# Side-chain replacements in a minibinder against a PilZ domain-containing protein

The target is a PilZ domain-containing protein from Planococcaceae.

Target sequence: MDTNQREFFRVRFNKPIEGELRISEKDPFQIEIHDVSVKGLRFVSDIDFPLHKKLICNFSILDSSFEVKGSIVRKTKERKSINYGVMLNIEPATFTELFRQLNYYQIRKRKGTLEEV

Starting binder: SEEEEEEEEIAEKAIKELKKNPKDTVKAHKLLKKAVKGKSKESIEKIVEKYAMVYIELLAKEVLGDDDKAVEKISKDMAGEVLVYLLFLVLNN

Computed backbone of the complex, before any changes:
Amino acid sequence: MDTNQREFFRVRFNKPIEGELRISEKDPFQIEIHDVSVKGLRFVSDIDFPLHKKLICNFSILDSSFEVKGSIVRKTKERKSINYGVMLNIEPATFTELFRQLNYYQIRKRKGTLEEV
Amino acid sequence: SEEEEEEEEIAEKAIKELKKNPKDTVKAHKLLKKAVKGKSKESIEKIVEKYAMVYIELLAKEVLGDDDKAVEKISKDMAGEVLVYLLFLVLNN
Repeated sequence: MDTNQREFFRVRFNKPIEGELRISEKDPFQIEIHDVSVKGLRFVSDIDFPLHKKLICNFSILDSSFEVKGSIVRKTKERKSINYGVMLNIEPATFTELFRQLNYYQIRKRKGTLEEV
Repeated sequence: SEEEEEEEEIAEKAIKELKKNPKDTVKAHKLLKKAVKGKSKESIEKIVEKYAMVYIELLAKEVLGDDDKAVEKISKDMAGEVLVYLLFLVLNN
């Protein structure tokens, strides 16, 4: 349980990144990840996933690959899809590296290096 | 006091380690945790704030190179977010 009242910044991707979601005992599902922080991520899918079940999510930030555990804590039906909020439970070493890569992405985004030119 | 001097030395060692190995911060973060152990909230925030500024400046320099003005601007813009992360790291373990 995380009682810190300050929020970690979320890195919003210029284009959603593709990830894989493993939930229950089923084969992985392709998902679109729209933002990530060290505590959570937000993804979109047209598949109805259950709340509060443990999941594993795989994705890459700037060529670094991550495999993180978590659970879906929110879902909101949108017009053609479902928006999901995931609370992450990340091991310390992965946590440190994810934060470093999120900072690199945000620095490049602020300087405009991640946009087409 | 001697305790204050020793704690300043550990905080300086954490910053030196961070500058030495900016791509592998595990040792530097461990030193930071040691430097803030047993201190008041105000003292911890002061120490971690200095460390956070060095952390984000090093990352910004790696991406932005010789553009000192961009490094300073982006580092200052992001320092608060890095501070929150580092406070969480040192206070929740």

Every structure and outcome described here comes from computation, not from measurement in an assay.

## 1. Position 85

The first trial makes the replacement p.Tyr85Thr in the binder's helix 4, where the tyrosine lies against the target's Phe95 and Phe99. In this variant, predicted recognition of the target is improved over the starting design, and it becomes the current lead. Threonine still touches target Phe99 and hydrogen-bonds to the backbone of target Phe9, against which binder Met78 now also rests. A short polar side chain probably lets the helix settle against this stretch of the target.

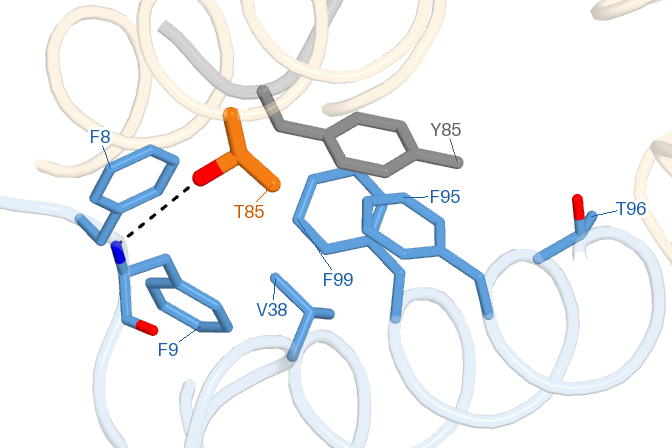
The p.Tyr85Thr site, with the old side chain gray, the new one orange, and target Phe8, Phe9, Val38, Phe95, Thr96 and Phe99 blue. Each close-up shows one of several predicted models, with close polar atoms joined by dashes; the text goes by what most predictions agree on, which may be fewer bonds.

## 2. Positions 26, 60 and 83

This trial combines p.Val26Ile, p.Ala60Glu and p.Leu83Pro. Val26 in helix 2 touches the target's Thr96, Ala60 in helix 3 grazes its Ile107, and Leu83 in helix 4 has no stable target partner. According to the prediction, the variant binds far worse than the current lead. Ile26 loses the target, while Glu60 presses on Ile107 and binder Ile56 leaves it. A charge against a hydrophobic residue and a proline within a helix are both plausible causes.

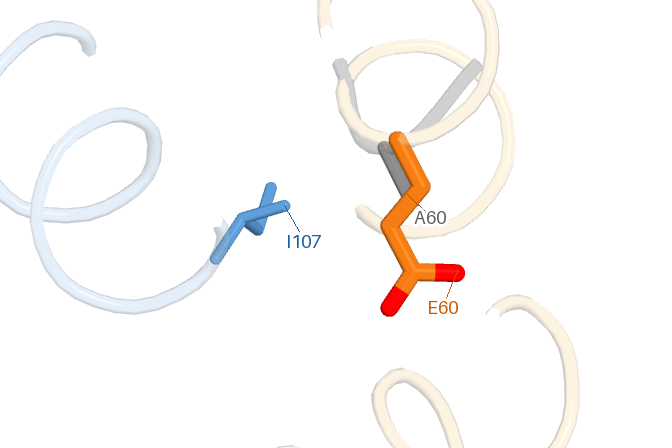
The p.Ala60Glu site beside target Ile107.

## 3. Position 23

The replacement p.Lys23Asp alters a loop residue whose backbone hydrogen-bonds to the target's Arg100. It seems to leave predicted affinity intact, and the lead is unchanged. The bond persists despite the charge reversal, as expected of a main-chain contact.

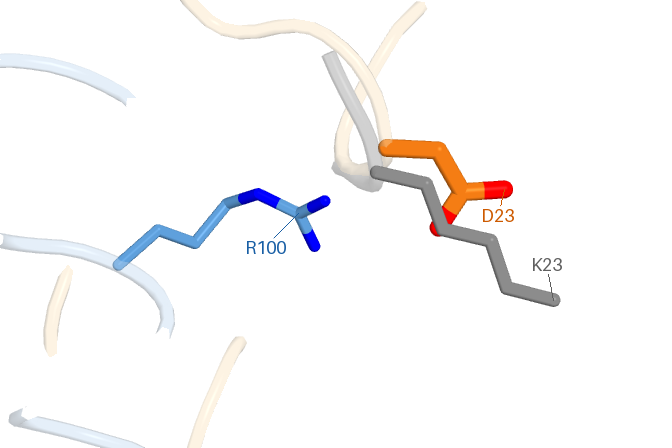
The p.Lys23Asp site with target Arg100.

## 4. Positions 49, 64 and 86

Here p.Glu49Gln accompanies p.Leu64Gln and p.Leu86Arg. Glu49 has no steady target contact, Leu64 in helix 3 meets the target's Ile107 and Lys111, and Leu86 in helix 4 meets its Phe99. The modelled binder greatly underperforms the current lead. Gln64 keeps Lys111 but loses Ile107, and Arg86 remains on Phe99. Polar groups probably suit these hydrophobic sites poorly, although no single replacement can be blamed.

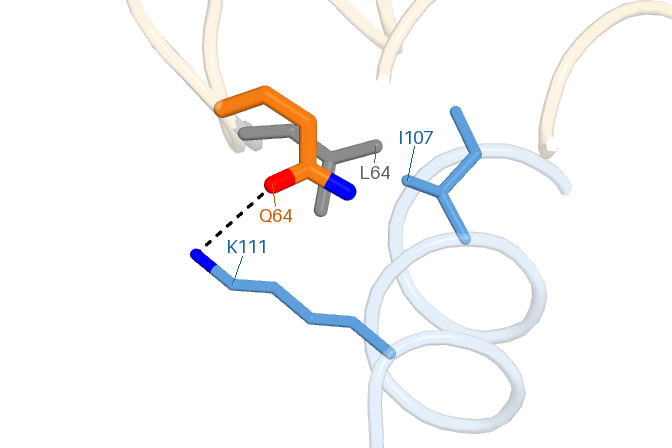
The p.Leu64Gln site with target Ile107 and Lys111.

## 5. Positions 49, 84 and 88

The replacements are p.Glu49Lys, p.Val84Ile and p.Phe88Leu. Glu49 is free of the target; in helix 4, Val84 touches the target's Arg6, and Phe88 its Phe8, Lys39 and Phe95. The predicted effect on binding is a probable wash. Lys49 stays free, Ile84 only brushes target Glu7 and Phe8, and Leu88 retains Phe8 and Lys39 without Phe95. An aromatic ring at 88 appears dispensable.

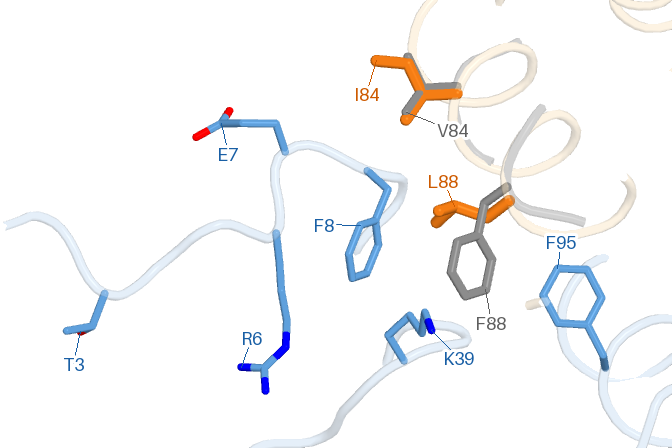
The p.Phe88Leu and p.Val84Ile sites with target Thr3, Arg6, Glu7, Phe8, Lys39 and Phe95.

## 6. Position 80

The replacement p.Gly80Glu adds a side chain to helix 4 where glycine scarcely reaches the target's Arg6. Computed recognition is about equal to that of the current lead. Glu80 forms a salt bridge with Arg6, but competition from water may leave such a pair little net value.

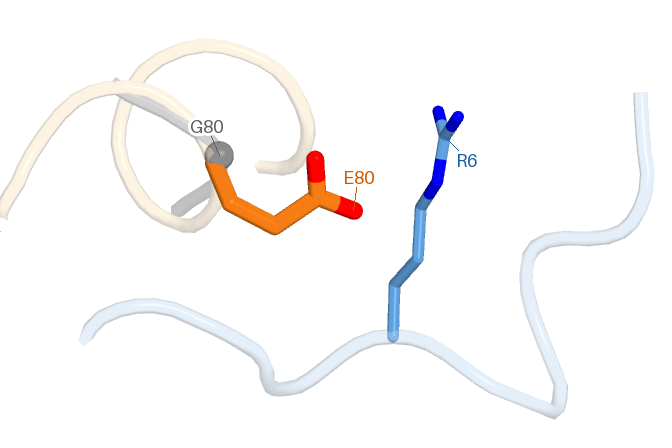
The p.Gly80Glu site with target Arg6.

## 7. Positions 26, 29 and 81

This trial joins p.Val26Leu, p.His29Ser and p.Glu81Val. Val26 and His29 both touch the target's Thr96, while Glu81 in helix 4 lies on its Phe9 and pairs with its Arg110. According to the prediction, the variant binds much as the current lead does. Leu26 shifts to target Pro92 and Ala93, Ser29 hardly reaches Thr96, and Val81 keeps Phe9 without the salt bridge. That bridge therefore looks expendable, unless the new contacts compensate.

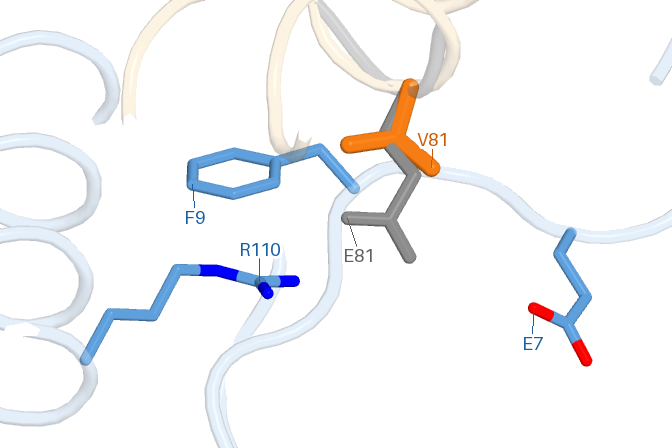
The p.Glu81Val site with target Glu7, Phe9 and Arg110.

## 8. Positions 45, 60 and 81

The next combination is p.Glu45Leu, p.Ala60Gly and p.Glu81Gln. Glu45 in helix 3 has no stable target partner, Ala60 grazes the target's Ile107, and Glu81 engages its Phe9 and Arg110. Together they seem to diminish predicted affinity relative to the current lead. Leu45 makes no steady contact, Gly60 still grazes Ile107, and Gln81 keeps only Phe9. Since trial 7 tolerates the same lost bridge, glycine loosening helix 3 is a reasonable but untested explanation.

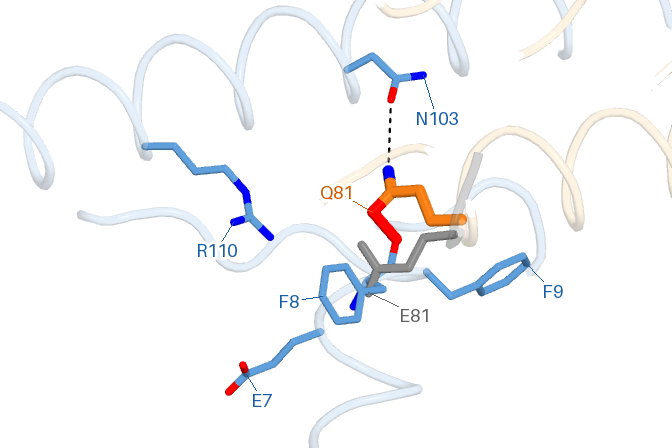
The p.Glu81Gln site with target Glu7, Phe8, Phe9, Asn103 and Arg110.

## 9. Position 59

The replacement p.Leu59Gly acts on a helix 3 leucine nestled against the target's Arg100, Asn103 and Tyr104. In the model, this binder underperforms the current lead. Gly59 makes only glancing contact with target Tyr104 and Ile107. Removing the side chain probably leaves a gap in the interface and may also weaken the helix.

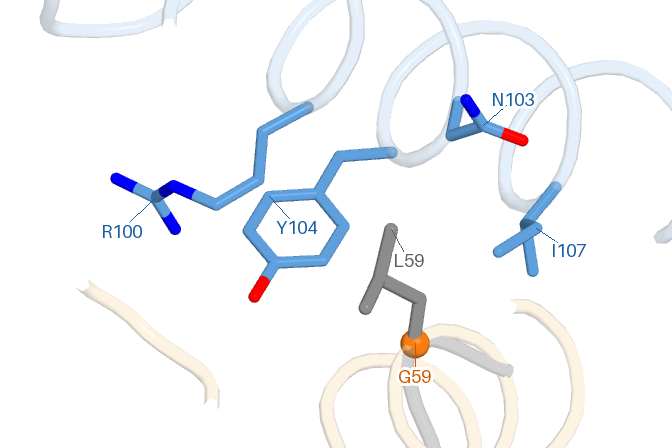
The p.Leu59Gly site with target Arg100, Asn103, Tyr104 and Ile107.

## 10. Position 67

In p.Asp67Phe, the original loop aspartate forms a salt bridge with the target's Lys111. The computed verdict on binding is probably no change. Phe67 finds no steady partner, and several binder contacts around target Ile107 rearrange. This loop salt bridge appears to contribute little on balance.

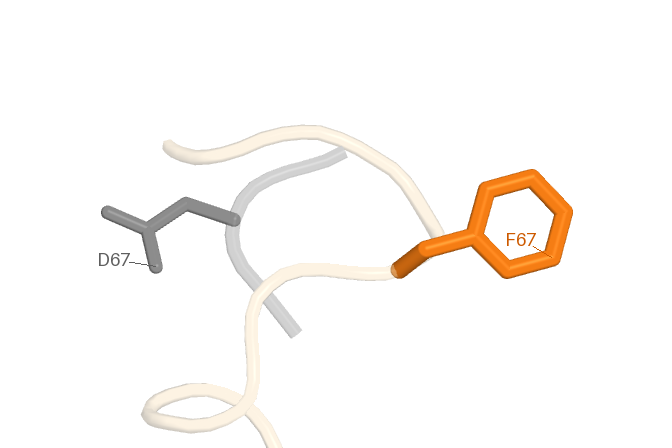
The p.Asp67Phe site, with the old binder laid onto the new pose and no target residue near enough to draw.

## 11. Positions 45, 56 and 70

This trial brings together p.Glu45Trp, p.Ile56Lys and p.Ala70Trp. Glu45 stands clear of the target, Ile56 in helix 3 rests on the target's Ile107, and Ala70 in helix 4 grazes its Lys111. Predicted recognition is far poorer than in the current lead. Trp45 reaches target Arg6, and Trp70 covers target Lys111, Leu114 and Glu115, but Lys56 has no stable contact. Added peripheral bulk may fail to repay the loss at Ile107, or may itself disturb the fit.

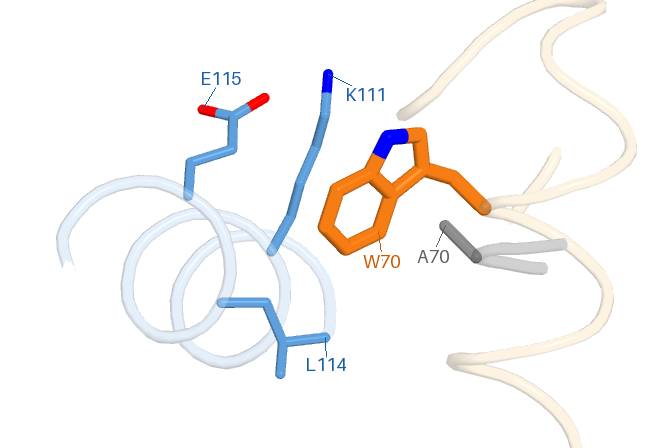
The p.Ala70Trp site with target Lys111, Leu114 and Glu115.

## 12. Position 23

The replacement p.Lys23Trp returns to the loop residue whose backbone bonds to the target's Arg100. According to the prediction, the variant binds no differently from the current lead. The bond survives again; with basic, acidic and aromatic residues all tolerated, the side chain seems unimportant.

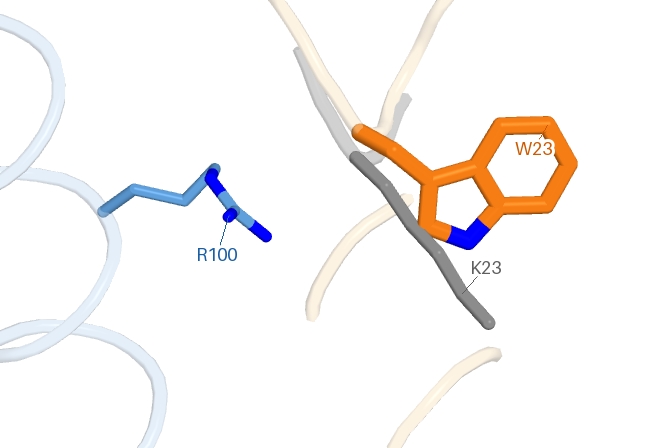
The p.Lys23Trp site with target Arg100.

## 13. Position 86

The replacement p.Leu86Trp enlarges a residue lying on the target's Phe99. It appears to leave modelled affinity about level with the current lead. Trp86 keeps Phe99, while binder Tyr55 loses it and other contacts shift. The site apparently accepts a larger hydrophobic group without rewarding it.

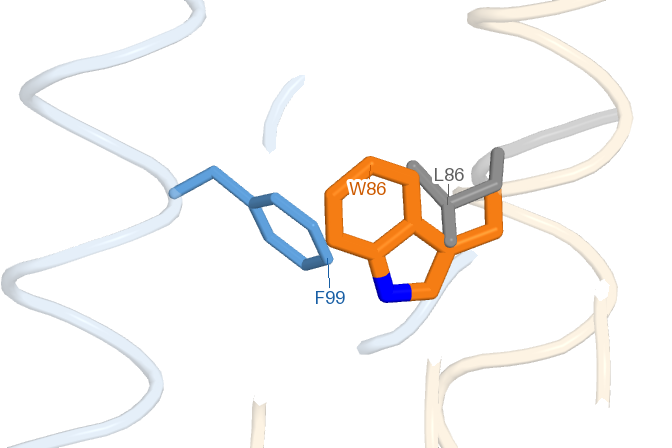
The p.Leu86Trp site with target Phe99.

## 14. Position 60

This trial makes p.Ala60Lys alone, at the alanine that just reaches the target's Ile107. The resulting binder is predicted to fall far short of the current lead. No reliable bound arrangement emerges, so its contacts cannot be read. A long, charged side chain probably cannot be housed beside Ile107, which is consistent with the glutamate variant in trial 2.

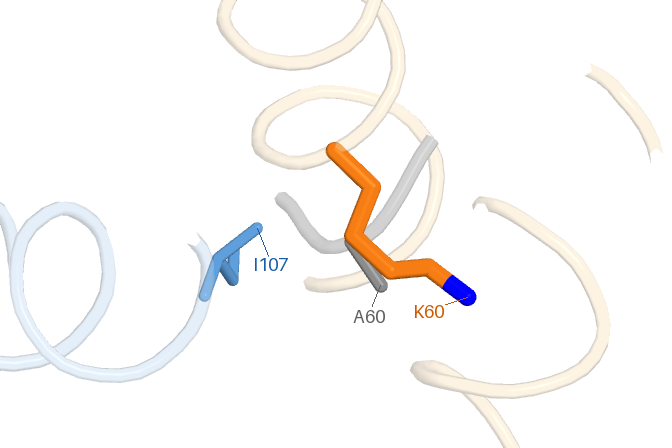
The p.Ala60Lys site beside target Ile107.

## 15. Positions 83, 88 and 89

The replacements p.Leu83Trp, p.Phe88Asp and p.Leu89Phe all fall in helix 4. Leu83 has no steady target contact, Phe88 touches the target's Phe8, Lys39 and Phe95, and Leu89 touches its Phe95. The predicted effect on binding is a probable improvement, and this variant becomes the current lead. Asp88 keeps Phe8 and forms a salt bridge with Lys39, Phe89 spans target Pro92 and Phe95, and binder Leu86 gains Phe95. Trp83 stays off the target. Charge pairing and fuller hydrophobic coverage may both help, but the credit cannot be divided.

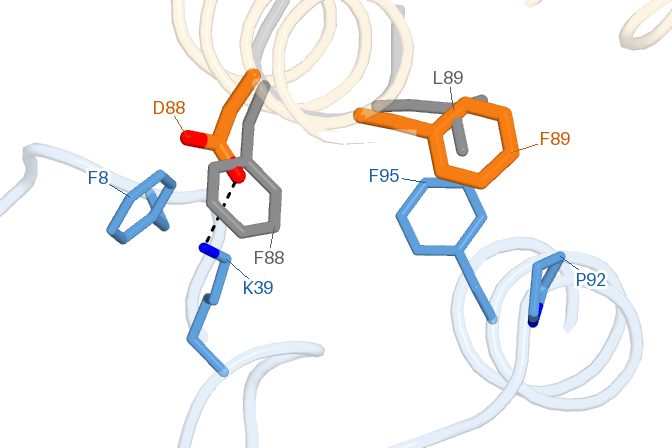
The p.Phe88Asp and p.Leu89Phe sites with target Phe8, Lys39, Pro92 and Phe95.

## 16. Position 77

The replacement p.Asp77Glu lengthens a helix 4 residue that forms a salt bridge with the target's Arg110. Predicted recognition equals that of the current lead, which is retained. Glu77 preserves the bridge, the flexible arginine presumably accommodating either length.

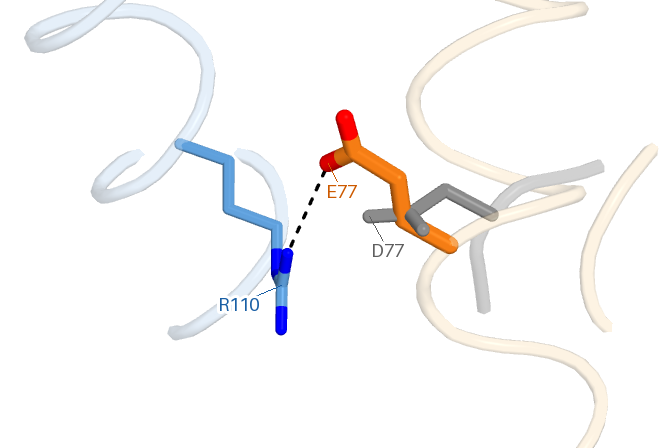
The p.Asp77Glu site with target Arg110.

## What the target asks of a binder

The best design is that of trial 15, carrying p.Tyr85Thr, p.Leu83Trp, p.Phe88Asp and p.Leu89Phe. It is predicted to bind far better than the starting design, with a confidently modelled interface.

Final binder: SEEEEEEEEIAEKAIKELKKNPKDTVKAHKLLKKAVKGKSKESIEKIVEKYAMVYIELLAKEVLGDDDKAVEKISKDMAGEVWVTLLDFVLNN

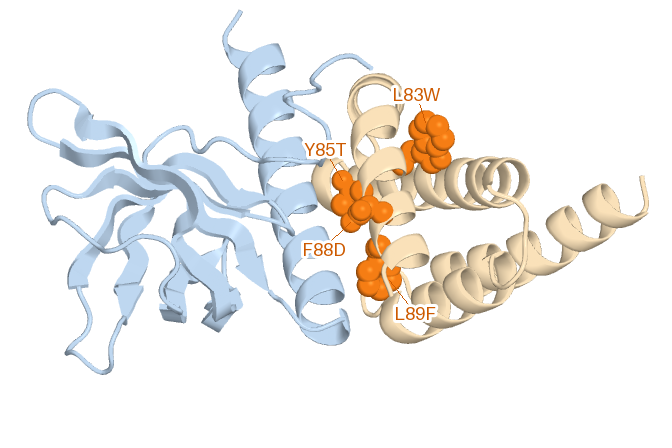
The whole final complex, with the target pale blue, the binder pale orange, and side chains that differ from the start as orange spheres.

The predictions favor a largely hydrophobic face formed by binder helices 3 and 4. Binder Ile56, Val63, Leu64, Ile74 and Met78 surround the target's Ile107, while Leu59 fills the space by its Arg100, Asn103 and Tyr104. Binder Tyr55, Val82, Leu86 and Phe89 cover the target's Phe95 and Phe99 patch. Position 85 does better with threonine, which bonds to the backbone of target Phe9, than with tyrosine. Aspartate at 88, facing target Lys39, is favored as part of a set with Trp83 and Phe89.

Either acid serves at 77, and the side chain at 23 can vary widely, while the salt bridges at 67, 80 and 81 show little individual value. The predictions argue most directly against lysine in place of the small Ala60 and against stripping Leu59 to glycine. With less certainty, because the replacements come in groups, they also discourage glutamate or glycine at 60, polar residues at 56, 64 and 86, and proline within helix 4.